The target was trehalase from Onchocercidae.

Target sequence: MTTLIKVVLLSQSSLPKLAKVIESTQKAKEKKNGVCDETDKTGNWYIYCTGFILEVMNLYQVEVDSKTFVDRPLKANPEVILSEFMKEFGKKSVNFTKKKLINFRKRFFGEPGTELTSCFIPDWKELPPKIAQIKDKDLKSFALFLNRRWKDLCRQIIKIKNPKRNSLIEVPHPFIVPGGRFREFYYWDAYWIVKGLIASDLFMMVKNMLKNFIYCVKK

Starting minibinder sequence: MDIREELRSILEELAEEAISKTKNSRVRKILEKLLKRPEELSDHELAFFIRGILSFISGDPEEFKKFKR

Here is the predicted structure of the unmutated complex.
């Protein structure tokens, strides 16, 4: 994908320490999400990363996309869900149906994104200096709109009572999501997000993002 | 290859995709304006607009809905 070319090129040219931290954090988050690391299998590995339930839910298109399914918190411990699935669908002449699978999902999986709350950006400015310098009125108006959107993209993870019922890494500081449909601290666009925050003079949020990246790498 | 040329190429690709997908005619006209003279954008303007367009393409189809105000 062309996005990877963007990350590589910018990491070489303008902020090499930041780019290196972002790349290391992306790799560490992908590994440290023990849900999908084969070397550190946990009870929920067989729900979120692989296993019969995930395969069947994908096959019958129970969700709009597979990310929605793995973003759902569990309503019970993983071992209970695995056991109940085998009871209902592991019987000799059981036929899978989308309706039965949706009913099972409703019983054992919560709504995605319930571990997140919106946050306030204390150093947000209506007219950041770098945006004020844009001469074209239409481009400036669009840039100001994009600057206001920062306020809608701030997220913070609320305390998770049952970590094994979630696929999230509980990062300690507020962060920016790439768009409103994203429900976790997401690294793919992190380089662009940080560059945009700098252009908006949102340095407190940049610090929070960096602290979260470092948190993910150290753990 | 020149890093600025690559950034312009990325902006052009994302803007063209966003133009084809957006239902907001004013945003479409602004994206078309970005495509006319991408070489006149500064590095921070390139990154800022790339980030905003990427948010629409990759995440939220409603991202540009409020840009009438």
């Amino acid at each position: 994908m062309t996005t990877l070319i963007k990350v590589v090129l910018l990491s070489q040219s303008s902020l090499p320490k930041l780019a290196k931290v972002i790349e290391s954090t992306q790799k560490a988050k992908e590994k440290k999400n023990g849900v999908c690391d084969e070397t550190d299998k946990t009870g929920n590995w067989y729900i979120y990363c692989t296993g019969f339930i995930l395969e069947v839910m994908n096959l019958y298109q129970v969700e709009v996309d597979s990310k929605t399914f793995v973003d759902r918190p569990l309503k019970a411990n993983p071992e209970v869900i695995l056991s109940e699935f085998m009871k209902e669908f592991g019987k000799k002449s059981v036929n899978f149906t989308k309706k039965k699978l949706i009913n099972f999902r409703k019983r054992f999986f919560g709504e995605p994104g319930t571990e997140l709350t919106s946050c306030f950006i204390p150093d947000w400015k209506e007219l950041p200096p770098k945006i004020a310098q844009i001469k074209d009125k239409d481009l400036k108006s669009f840039a100001l709109f994009l600057n206001r959107r920062w306020k809608d993209l701030c997220r913070q993870i609320i305390k998770i009572k049952n970590p094994k019922r979630n696929s999230l890494i509980e990062v300690p500081h507020p962060f920016i999501v790439p768009g409103g449909r994203f429900r976790e601290f997401y690294y793919w666009d992190a380089y662009w997000i940080v560059k945009g925050l700098i252009a908006s003079d949102l340095f407190m949020m940049v610090k929070n993002m960096l602290k979260n990246f470092i948190y993910c790498v150290k753990k | 290859m020149d890093i600025r040329e690559e950034l312009r190429s990325i902006l052009e690709e994302l803007a063209e995709e966003a133009i084809s997908k957006t239902k907001n005619s004013r945003v479409r006209k602004i994206l078309e304006k970005l495509l006319k003279r991408p070489e006149e954008l500064s590095d921070h303007e390139l990154a800022f607009f790339i980030r905003g367009i990427l948010s629409f393409i990759s995440g939220d189809p409603e991202e540009f809905k409020k840009f009438k105000r």

All structures and effects reported here were computed from predicted models of the interface, not measured.

## Variant 1: I50V/F67V

With I50V/F67V applied, predicted binding was greatly reduced. In the starting design, I50 on helix 3 packed against target W192, and F67 on helix 4 against target S141, F142 and F145. Both substitutions removed hydrophobic bulk, but the variant could not be placed reliably, and neither effect was isolated.

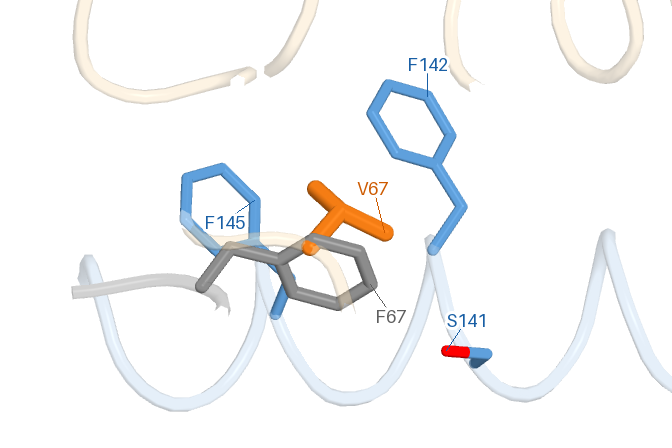
F67V beside target S141, F142 and F145, with the old side chain gray, the new one orange and target residues blue. Here and below, any dashes link polar atoms that lie close in one sampled model; the text counts only contacts that most of the models share.

## Variant 2: R51I/G52P

Predicted affinity following R51I/G52P turned out far lower, and the binding mode was uncertain. On helix 3, R51 had lain against target W150, W192 and I193, while G52 grazed target L146. Proline may have distorted the helix, although isoleucine could also have contributed.

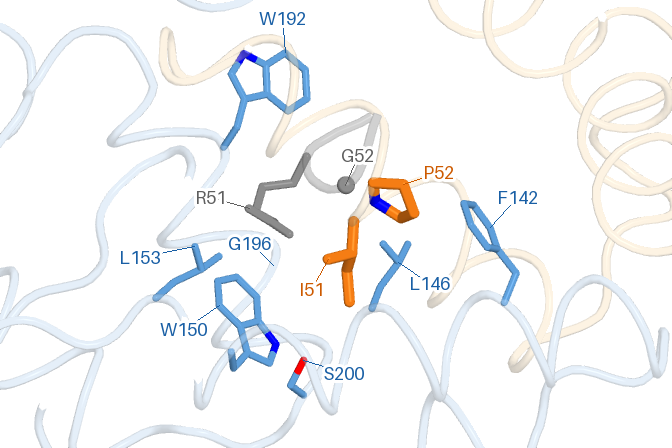
R51I/G52P laid onto the earlier pose, near target L146, W150 and W192.

## Variant 3: K33R/E63Q

The K33R/E63Q variant's computed affinity decreased sharply. K33 on helix 2 had formed salt bridges with target D136 and D138, and E63 on helix 4 with target R149. Arginine preserved the first charge in a bulkier form, whereas glutamine removed the second. Without a dependable model of the complex, the cause remained open.

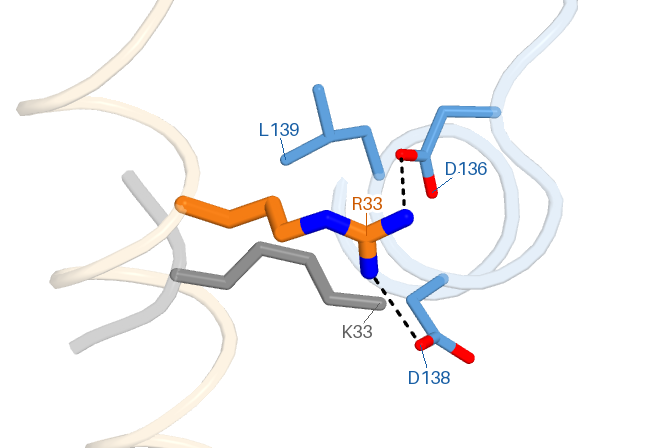
K33R beside target D136, D138 and L139.

## Variant 4: I30M/E45Y/F64N

In the starting design, I30M/E45Y/F64N appeared unfavorable to predicted binding. Binder I30 and F64 had both rested on target F142, and E45 on target I134. Flexible methionine and polar asparagine may have covered F142 less well, and tyrosine added bulk, but no trustworthy pose was available to separate these effects.

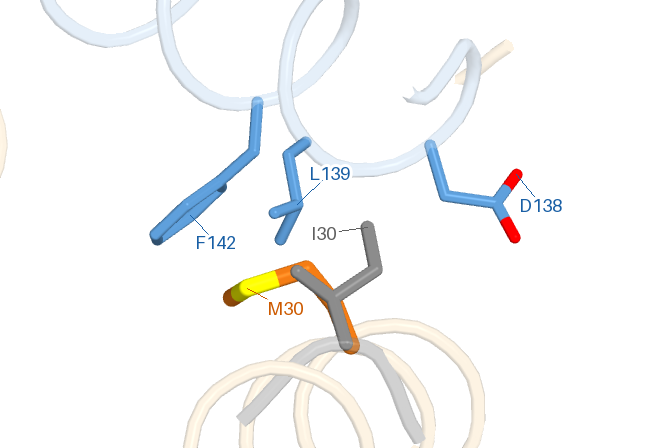
I30M laid onto the earlier pose, near target D138, L139 and F142.

## Variant 5: R51Q

The binder bearing R51Q was predicted to outperform the starting design and became the current lead. Glutamine kept the contacts with target W150 and I193, left W192, and hydrogen-bonded to the backbone of target P178. A neutral polar side chain probably suited this largely hydrophobic site better than a long cation. The binder also shifted, bringing its H44 against target K195 and I198.

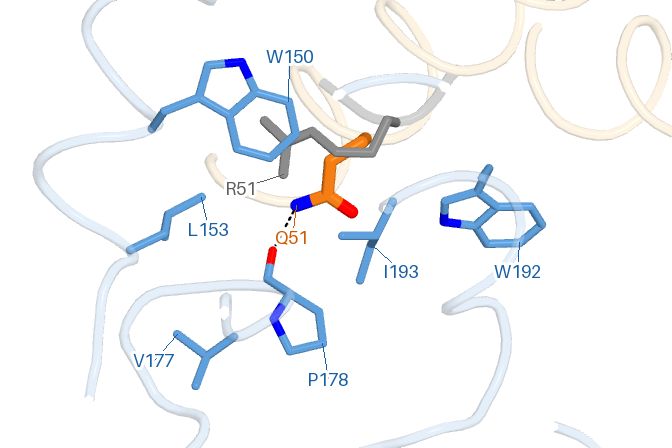
R51Q among target W150, P178, W192 and I193.

## Variant 6: H44D/E45Q

With H44D/E45Q applied, modelled binding was enhanced, and both substitutions were carried forward. At the start of helix 3, D44 traded the histidine's contacts for a salt bridge with target K130. Q45 hydrogen-bonded to the K130 backbone and packed on target I134, where E45 had lacked a stable partner. Either could explain the gain. The pose moved again, and binder Q51 lost its hydrogen bond to P178, suggesting that this bond was dispensable.

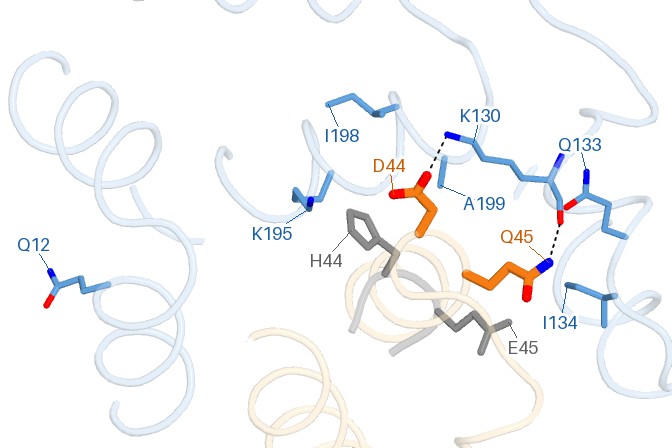
H44D/E45Q near target K130, I134 and K195.

## Variant 7: F64Y

Predicted affinity following F64Y was essentially unchanged, and the current lead was kept. F64 on helix 4 had packed against target F142 and F145, whereas the more polar tyrosine made no persistent contact. This packing therefore seemed to contribute little.

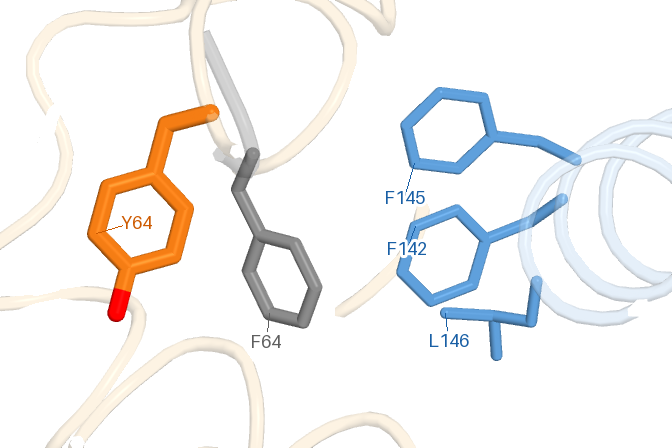
F64Y beside target F142, F145 and L146.

## Variant 8: F49W/S58L/D60S

The F49W/S58L/D60S variant's predicted affinity fell steeply. On helix 3, W49 retained the phenylalanine's contacts with target L139, F142, A143 and L146 but lost I134, and L58 reached target F182, which serine had only brushed. In the following loop, S60 lost the aspartate's packing on target G179 and its hydrogen bond to the G180 backbone. Crowding by tryptophan and loss of the loop anchor were both plausible causes.

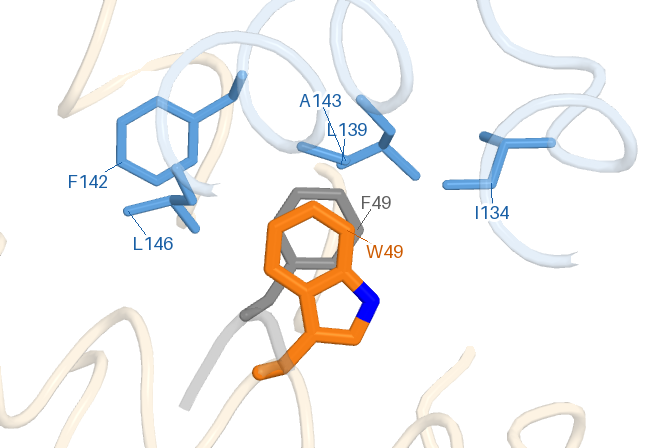
F49W among target I134, L139, F142, A143 and L146.

## Variant 9: I30V

Placed in the current lead, I30V seemed inconsequential for predicted binding and was not retained. Valine packed against target D138 and F142 as isoleucine had, so the smaller branched side chain apparently sufficed at this helix 2 position.

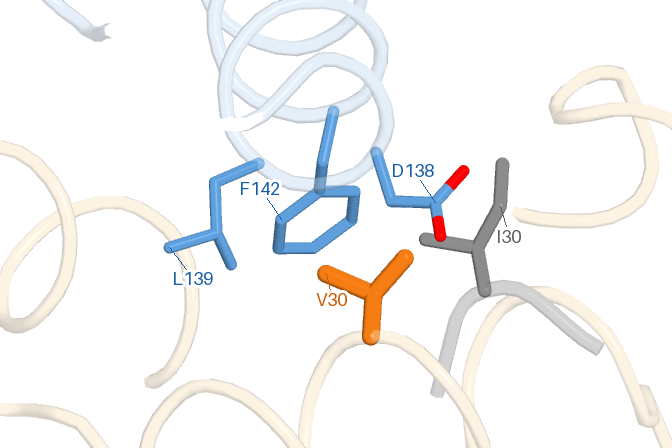
I30V beside target D138, L139 and F142.

## Variant 10: K33E/E63Q

The binder bearing K33E/E63Q underperformed the current lead in the prediction. Binder E33 lost the lysine's salt bridges to target D136 and D138 and its packing on L139, as expected for an acid facing an acidic patch. Q63 replaced the salt bridge to target R149 with a hydrogen bond. Both variants containing E63Q had now fared poorly, but each also altered K33, so neither position could be singled out.

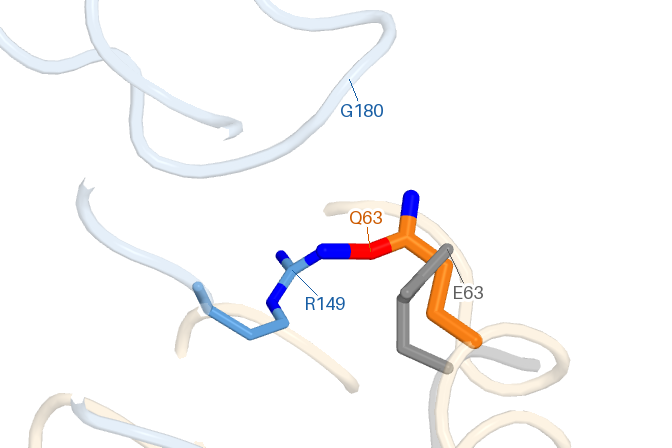
E63Q beside target R149 and G180.

## Variant 11: I3R/S58K/K66D

With I3R/S58K/K66D applied, predicted binding was enhanced, and this variant became the current lead. K58, at the end of helix 3, packed on target F182 and formed a salt bridge with D189, both of which serine had scarcely reached. Position 3 on helix 1 remained peripheral. D66 gave up most of the lysine's contact with target F145, but removed a positive charge that had lain near target R149 in the starting design. Binder L54 also gained contact with target W188. Better charge matching was a plausible, unisolated explanation.

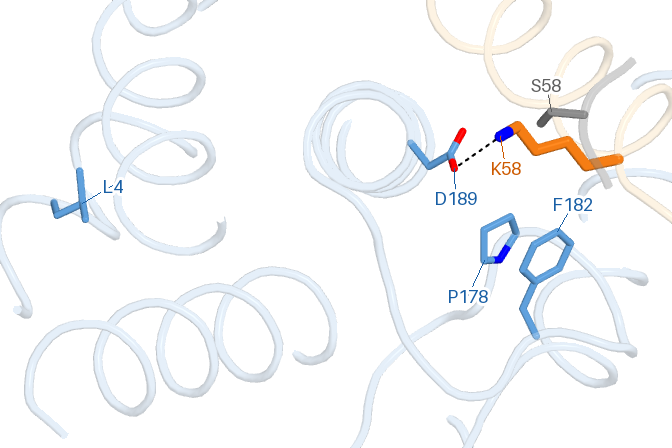
S58K near target P178, F182 and D189.

## Variant 12: F48L

Computed affinity following F48L turned out about the same, and phenylalanine was kept. F48 on helix 3 occupied a pocket formed by target I131, A143, L146, W150, G196 and A199. Leucine lost W150 and A199 but reached the rest, suggesting that partial hydrophobic filling was enough.

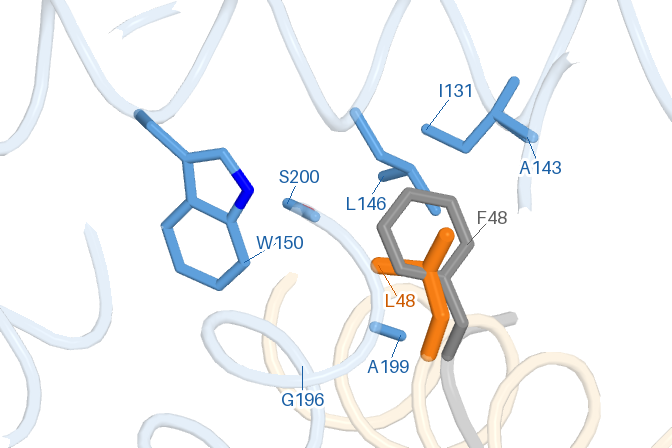
F48L among target I131, A143, L146, W150, G196 and A199.

## Variant 13: A47D

The A47D variant's predicted affinity was maintained, leaving the current lead in place. A47 on helix 3 had packed against target W192 and K195. Aspartate gained a salt bridge to K195 but lost the W192 contact, and the two changes may have offset each other.

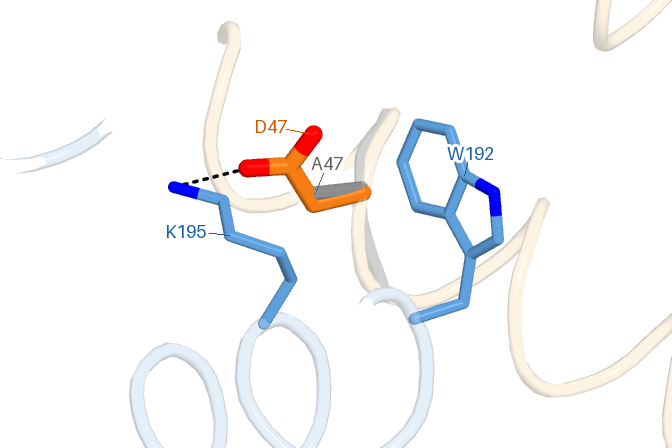
A47D beside target W192 and K195.

## Variant 14: R3F/F48R

In the current lead, R3F/F48R appeared strongly unfavorable to predicted binding, and no reliable pose emerged. Binder R3 had only skimmed target S13 and L15, whereas F48 had filled the hydrophobic pocket that also accepted leucine. Introducing a charge there was the likelier cause, although it was not tested alone.

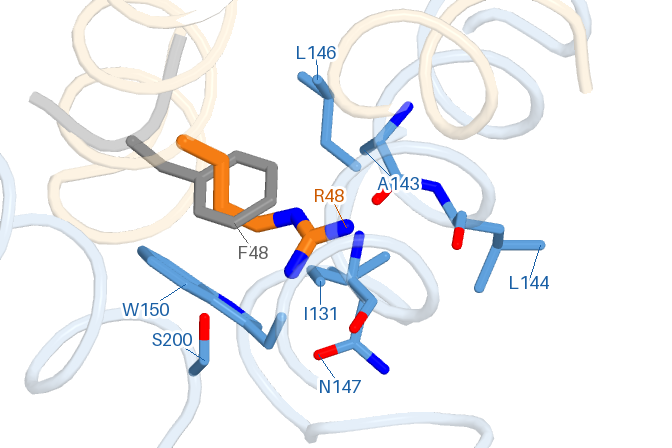
F48R laid onto the earlier pose, near target I131, A143, L146 and W150.

## Variant 15: I30V/K58Y

The binder bearing I30V/K58Y was predicted to perform like the current lead and was not adopted. V30 kept its contact with target F142 but not D138. Y58 exchanged the lysine's F182 packing and D189 salt bridge for packing on target W188. The salt bridge was thus not essential, perhaps because aromatic contact compensated.

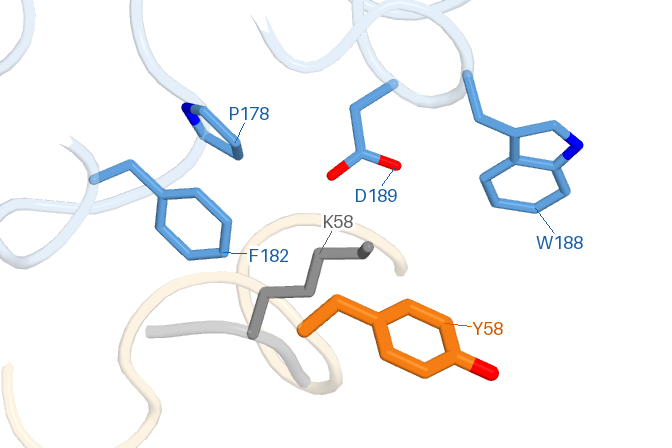
K58Y near target F182, W188 and D189.

## Variant 16: F67V

With F67V applied, modelled binding was maintained, and the current lead was kept. Valine still touched target F142 and F145, losing S141. This tolerance pointed to I50V, or to the combination, as the source of the loss in variant 1, although the binder had since changed elsewhere.

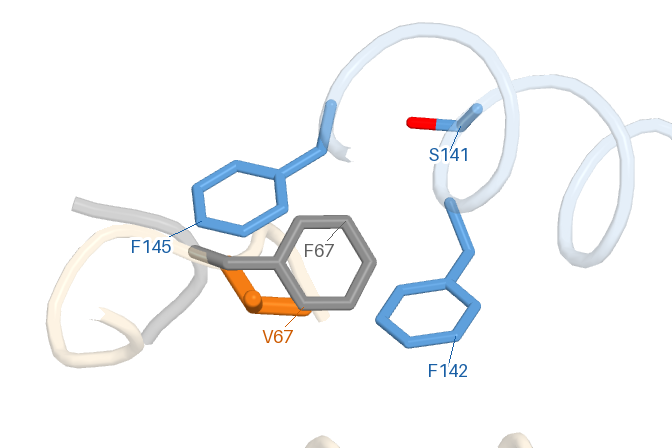
F67V beside target S141, F142 and F145.

## Final design and target preferences

The best design was variant 11, which carried I3R/H44D/E45Q/R51Q/S58K/K66D. It was predicted to bind far better than the starting design, with a confidently modelled interface.

Final sequence: MDRREELRSILEELAEEAISKTKNSRVRKILEKLLKRPEELSDDQLAFFIQGILSFIKGDPEEFKDFKR

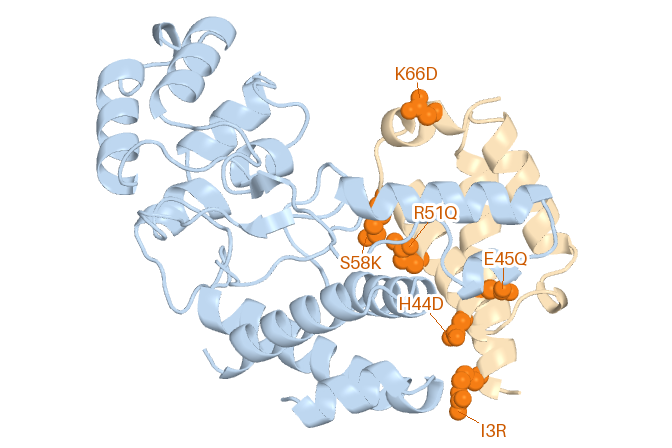
The final complex, with the target pale blue, the binder pale orange and side chains that differ from the start as orange spheres.

The predictions favored a hydrophobic core on binder helix 3: phenylalanine or leucine at 48 in the pocket lined by target I131, A143 and L146, F49 against target L139 and F142, and I50 and L54 against target W192. Neutral glutamine was preferred to arginine at 51, beside target W150 and I193, and was the only improvement traced to a single substitution.

Around this core, the favored designs matched the target's charges, with binder K33 facing D136 and D138, D44 facing K130, and E63 facing R149, while Q45 bonded to the K130 backbone. Position 58 accepted either lysine against target D189 or tyrosine against W188. Binder positions 30, 47, 64 and 67 tolerated valine, aspartate, tyrosine and valine, respectively, without predicted gain.

The predictions argued against a charge at 48, proline within helix 3, shrinking I50, enlarging F49, removing D60, and altering K33 and E63 together. Each of these cautions was inferred from variants with several substitutions.